User: What is the target, and where does the antibody sit on it?

Model: The target is peptidase M15A from Synergistales, possibly just one domain of it. The site spans loops, helices and strands, mixing charged and nonpolar side chains. All structures and binding outcomes here are computed predictions, not measurements.

User: This is the target sequence: MDDNDIRIAPHFSLREFQCPCCLTVRLQPELLSRLEALRGRWGPLRITSGYRCPRHNSEVGGVPRSRHMKGAAADVVVSRNRQELFCAVAREEGFESILPYRDRGFVHLAV

This is the starting antibody Fv: VH: QVQLQQSGAELARPGASVKLSCKATGYTFTDYLIQWVKQRPGQGMEWIGAISPDRGNTRYTQKFKGKATLTADKSSSTAFMQLRSLASEDSAVYYCARIDYIGDPPYFAYWGQGTTLTVSS VL: QAVVTQESALTTSPGETVTLTCRSSTGAEADLIFVNWVQEKPDHLFTGLIGGATNRAPGVPARFSGSLIGDKAALTITGAQTEDEAIYFCALDDHHDYVFGGGTKLTVL

Backbone model:
């Protein structure tokens, strides 16, 4: 049995990144490393979407080559009034893609 | 039509085990998790855990680790929950449920009719 | 693990607007954006109403709406009907682990 309650970094456990429809997880080390750096500057991060299996990605309307399916993206809860500052900090930490969703309360981060 | 059909009422003695079932019809069983929920009068509802029928992966709330065991049989499209070391606090109605991901975010789309478990000496 | 608090009971009349609330013990607004609302009618008839605090499930009447108000999630029934008499549960979605509240019994006179 693998319930993903495994701490994989000082501030993150594997289950925070698991796919909600199959309970499996993929997570690239570069994503985790940059999230730890971001966490160190910003404070606690709540992951709302990490790995998506192909079926889940299709169900939620994700693009066919979504980085979520590769374990290379995470959506982080950030209130709309803090997203501009959050995105600036994320850029300094070297995320390749940073997409704010103000009306939905999260920022998409990818490597 | 999607349907979750649960097994009938159970009467058990303290210390025994029971195995409750949830048969899924109207959809591809291996495509969705089966959630399990406990409801006691005055106690609200408690999420017990979930199983992926495709891989057999499980998650449990800490309270139910060691108490509940979730399994699934692909050939019969049936999920099971075994409760061990029964005590009076295990008397409850137990539900299975399926979450749909149509749109974002997901919601509880289908529920079984519940199985009543009574544990008495 | 978070504790979810709801009113134990509320009473309304047909045609009135009523709001049910749901609060997390952590008090964090971020926890509430994943709230689900579920309706239980007599004989264990459950219906999922709301996902993600505000997103109405397919087929749910428009009089049901979800929102975030301060440190609470809210389910509002605009123009309550007698068939809305039920128990309403909220559930937090904590990385796809769920925590239910105790439920609110809504009586529609």

How are residues named?

Model: Numbering runs sequentially along each chain. Antibody residues carry HC or LC for the heavy or light chain, and unmarked residues are the target's. Each variant is compared with the parent, the best design so far.

User: HC P105, in CDR-H3, has no steady target contact. Is the HC P105F variant expected to keep, gain or lose binding?

Model: It is expected to gain, and becomes the parent. The new ring packs against R104, while HC Y101 and HC D104 pick up V60. Covering the arginine's long side chain probably gives an idle position something to contribute.

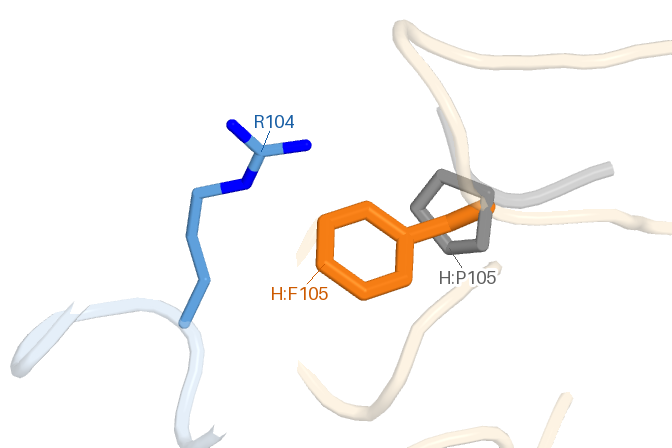
HC P105F beside R104, with the old side chain gray, the new one orange and target residues blue. Throughout, dashed lines are the polar contacts of just the one model drawn; some don't hold up in repeat predictions, and the text doesn't count them.

User: HC D104 touches V60 and forms a salt bridge with R104. Which binds more tightly, HC D104W or the parent?

Model: The parent, by prediction. Tryptophan reaches R52, V60, R104 and F106, but the salt bridge goes and HC F105 leaves R104. The added bulk apparently fails to repay those losses.

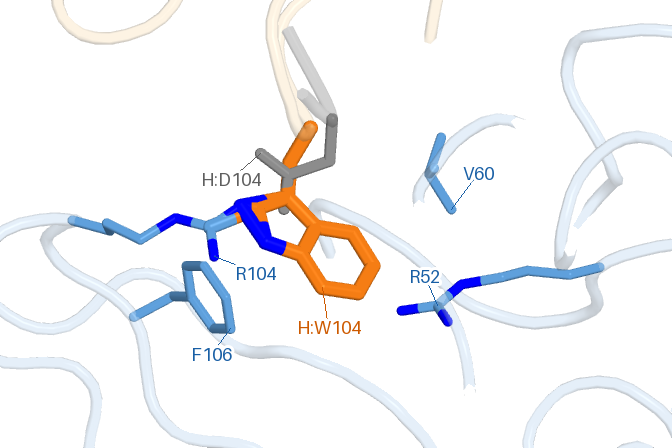
HC D104W with R52, V60, R104 and F106.

User: HC D31 rests on R55, and LC H96 on P20. Does binding rise after HC D31G with LC H96P?

Model: No, predicted binding falls. The glycine's backbone hydrogen-bonds to R55, the proline lies against R15 instead of P20, and LC D97 loses its salt bridge to R15. Proline may distort CDR-L3, though either mutation could be responsible.

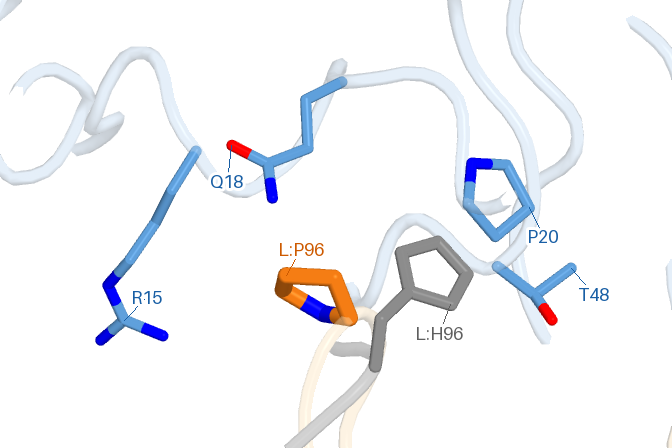
LC H96P with R15, Q18, P20 and T48.

User: LC F34 sits against T48. Does LC F34L improve affinity when paired with LC H96Y, at that P20 contact?

Model: No, predicted affinity is steady, so the parent stays. Leucine only grazes R46 and T48, while tyrosine keeps P20 and hydrogen-bonds to the T48 backbone. Packing lost elsewhere, including HC F105 on R104, may cancel that gain.

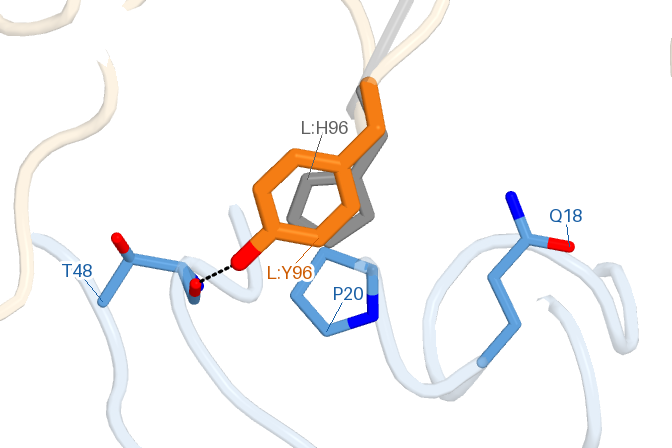
LC H96Y with Q18, P20 and T48.

User: HC Y101 touches H56, E59 and V60. LC H95 contacts R15, E16 and R46, and LC D97 pairs with R15. Is binding worse or better with HC Y101F, LC H95Y and LC D97W?

Model: Worse, the prediction says. Phenylalanine touches P20 and H56, tyrosine adds I47, and tryptophan lies against D3. The LC D97 salt bridge disappears, as do those from HC R59 to D3 and D5. Lost charge pairing is a plausible cause.

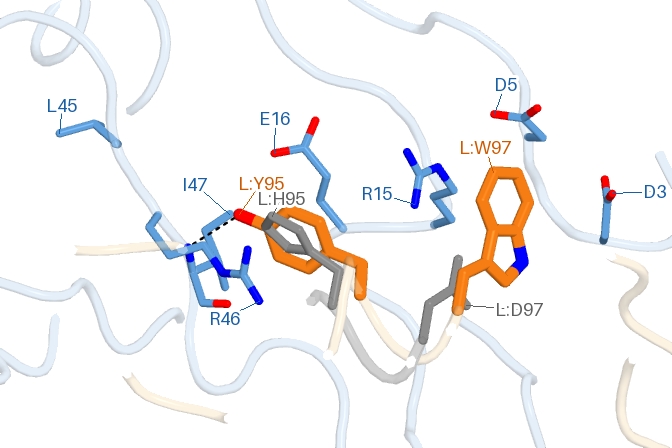
LC H95Y and LC D97W near D3, R15, E16, R46 and I47.

User: HC D31 rests on R55, HC R59 pairs with D3 and D5, and LC D31 pairs with R46. Should HC D31W, HC R59Y and LC D31E together keep, gain or lose binding?

Model: They are predicted to lose a great deal. The complex cannot be placed reliably, so no new contacts can be read. Removing the charge facing D3 and D5 is one suspect among three.

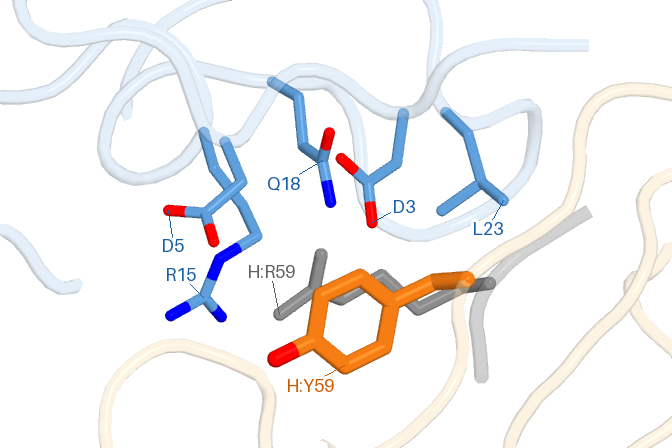
HC R59Y with D3, D5, R15, Q18 and L23.

User: HC G103 skims E59 and V60, LC F34 touches T48, and LC H95 meets R15, E16 and R46. Compare HC G103F, LC F34L and LC H95F with the parent: which binds more tightly?

Model: The variant is predicted to, and all three mutations carry forward. HC F103 packs on R104, LC L34 holds T48, and LC F95 spreads across R15, E16, R46 and I47. Broader packing may outweigh the lost salt bridge between HC D104 and R104, but no mutation earns the credit alone.

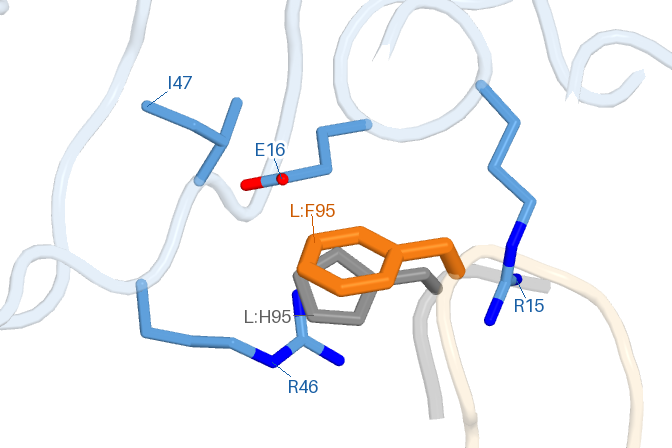
LC H95F with R15, E16, R46 and I47.

User: HC A50 has no lasting contact, and LC I33 touches V77 and G105. Does binding rise with HC A50V and LC I33V?

Model: No, it falls in the prediction. HC V50 scarcely reaches L23, and LC V33 shifts to R46. HC S52 loses C22 and HC R59 loses L23. One valine may crowd its neighbours while the other is too short for V77.

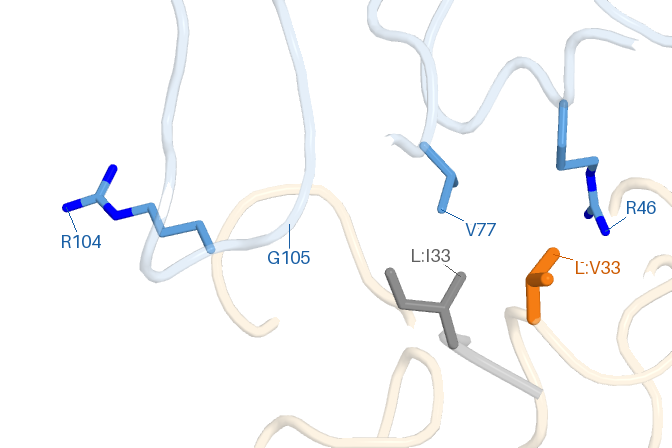
LC I33V with R46, V77, R104 and G105.

User: LC F95 covers R15, E16, R46 and I47. Does LC F95Y improve affinity?

Model: No, computed affinity is about the same, and phenylalanine stays. Tyrosine hydrogen-bonds to E16 and the I47 backbone, but no longer packs on R15, and HC F105 slips off R104. New hydrogen bonds may merely replace those made with water.

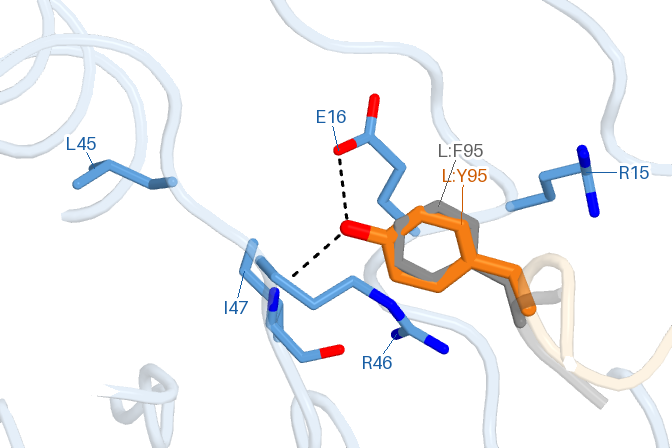
LC F95Y with R15, E16, L45, R46 and I47.

User: HC N57 hydrogen-bonds to the C22 backbone and touches L23, while LC L34 touches T48. Is binding worse or better with HC N57D and LC L34K?

Model: Far worse, as modelled. Aspartate keeps L23 but loses the hydrogen bond, lysine hydrogen-bonds to T48, and HC F103 leaves R104. Both mutations put charges against uncharged partners, which is probably costly.

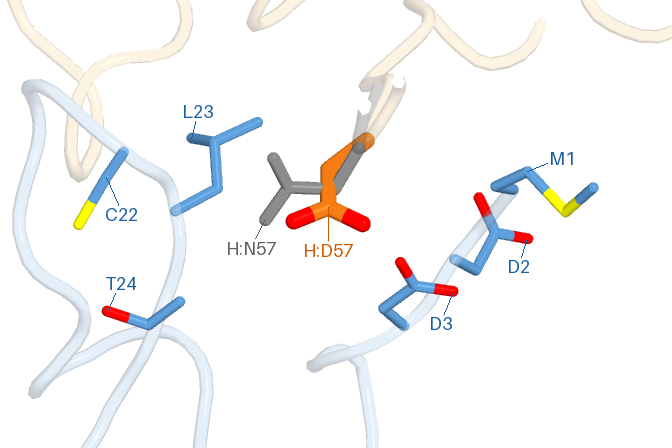
HC N57D near D2, D3, C22, L23 and T24.

User: HC R59 bridges to D3 and D5, and LC D94 binds R15 through its charge and backbone. Is HC R59T with LC D94M likely to keep, gain or lose binding?

Model: It is predicted to lose heavily. Threonine retains only L23, and methionine just brushes R46. Neutral side chains cannot replace the salt bridges, which likely explains the drop.

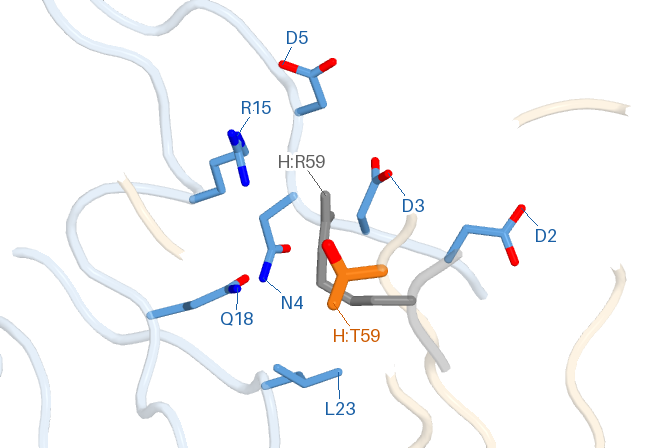
HC R59T near D3, D5, R15, Q18 and L23.

User: HC Y32 hydrogen-bonds to E59, and LC F95 covers the patch around E16. Which binds more tightly, the parent or HC Y32R with LC F95D?

Model: The prediction favors the parent. Arginine gains a salt bridge to E59, but aspartate gives up the ring's packing and sits near the negative E16. LC D94 also loses its salt bridge to R15. Those costs may mask any benefit from arginine.

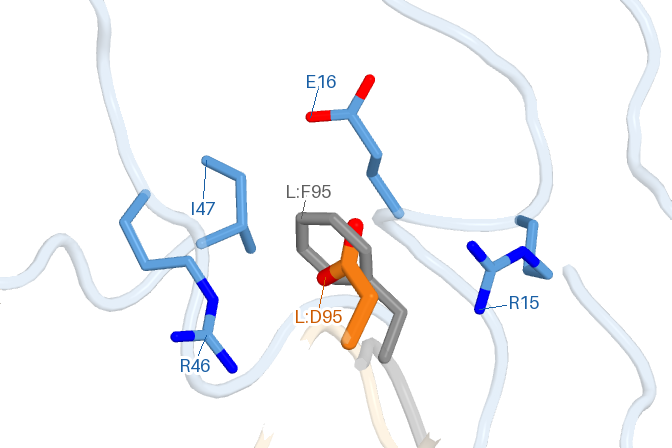
LC F95D with R15, E16, R46 and I47.

User: LC D97 forms a salt bridge with R15. Does binding rise after LC D97F alone?

Model: No, predicted binding falls sharply. The ring packs on R15, but the charge pair is gone, along with the LC D94 backbone bond to R15 and the HC R59 bridge to D5. This aspartate seems to steady a wider polar network, consistent with the earlier LC D97W variant.

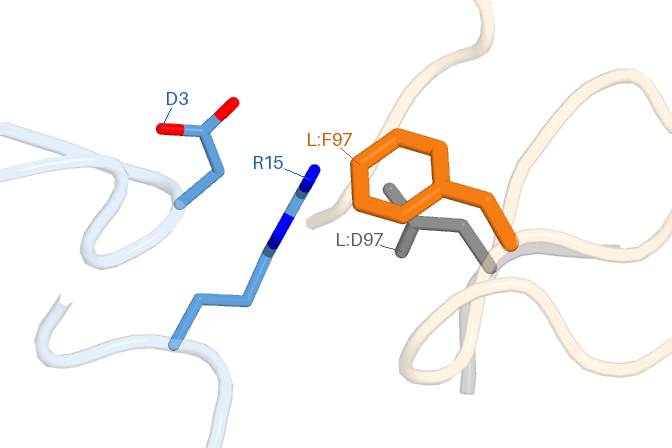
LC D97F with D3 and R15.

User: HC Y32 bonds to E59, and LC L34 touches T48. Do HC Y32F and LC L34F improve affinity?

Model: No, expected affinity drops steeply. HC F32 hardly meets R55 or E59, while LC F34 packs on R46 and T48. Earlier parents tolerated LC F34, so suspicion falls on the missing hydroxyl at HC 32, though that remains an inference.

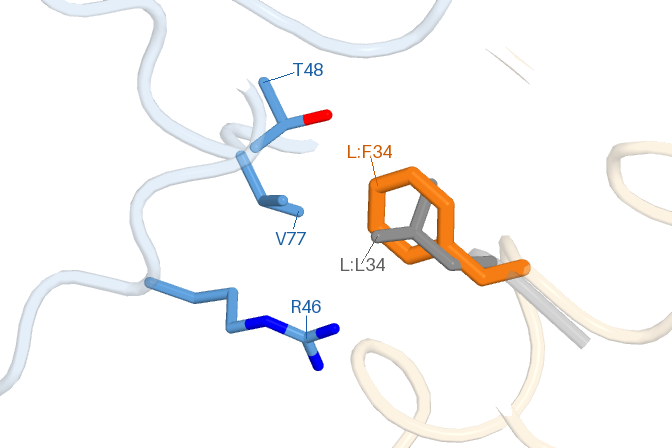
LC L34F with R46, T48 and V77.

User: HC L33 packs against P20, C21 and L23. Is binding worse or better with HC L33A plus HC Y32H, at the E59 contact?

Model: Better, by prediction, and both mutations are kept. Histidine preserves the hydrogen bond to E59. Alanine only skims P20 and C21, but HC S52 now hydrogen-bonds to the C21 backbone and touches L23. The smaller side chains may let CDR-H2 reseat, although it also gives up contacts, including the HC N57 bond to C22.

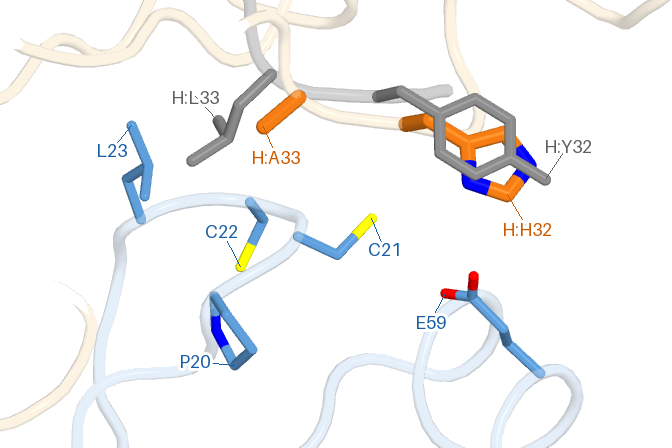
HC L33A and HC Y32H with P20, C21, C22, L23 and E59.

User: Which design is best overall?

Model: That last variant, which is predicted to bind far better than the start, with a confidently modelled interface. It carries HC Y32H, HC L33A, HC G103F, HC P105F, LC F34L and LC H95F.

Its sequence is: VH: QVQLQQSGAELARPGASVKLSCKATGYTFTDHAIQWVKQRPGQGMEWIGAISPDRGNTRYTQKFKGKATLTADKSSSTAFMQLRSLASEDSAVYYCARIDYIFDFPYFAYWGQGTTLTVSS VL: QAVVTQESALTTSPGETVTLTCRSSTGAEADLILVNWVQEKPDHLFTGLIGGATNRAPGVPARFSGSLIGDKAALTITGAQTEDEAIYFCALDDFHDYVFGGGTKLTVL

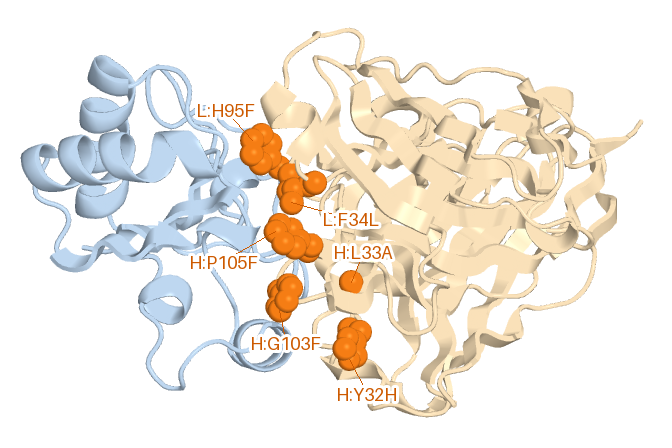
The whole final complex, with the target pale blue, the antibody pale orange and side chains that differ from the start as orange spheres.

User: What does this target want from a binder?

Model: The predictions favor preserved charge pairs with aromatic packing around them. Keep aspartates at LC 94 and LC 97 for R15, and arginine at HC 59 for D5. The evidence is clearest for LC D97, which is tested alone.

They also favor phenylalanine at HC 105 against R104 and, less certainly, at HC 103. Phenylalanine or tyrosine suits LC 95, over E16, R46 and I47. HC 32 appears to need a hydrogen-bond donor for E59, and with histidine there, alanine suits HC 33. The best design also keeps HC D31 on R55, HC Y101 on H56 and V60, LC I33 on V77 and LC L34 on T48.

Avoid tryptophan at HC 104 and aromatics at LC 97. On evidence from combined mutations, also avoid proline at LC 96 and new charges at HC 57, LC 34 or LC 95. Extra contacts alone do not ensure tighter predicted binding, especially when they displace existing ones.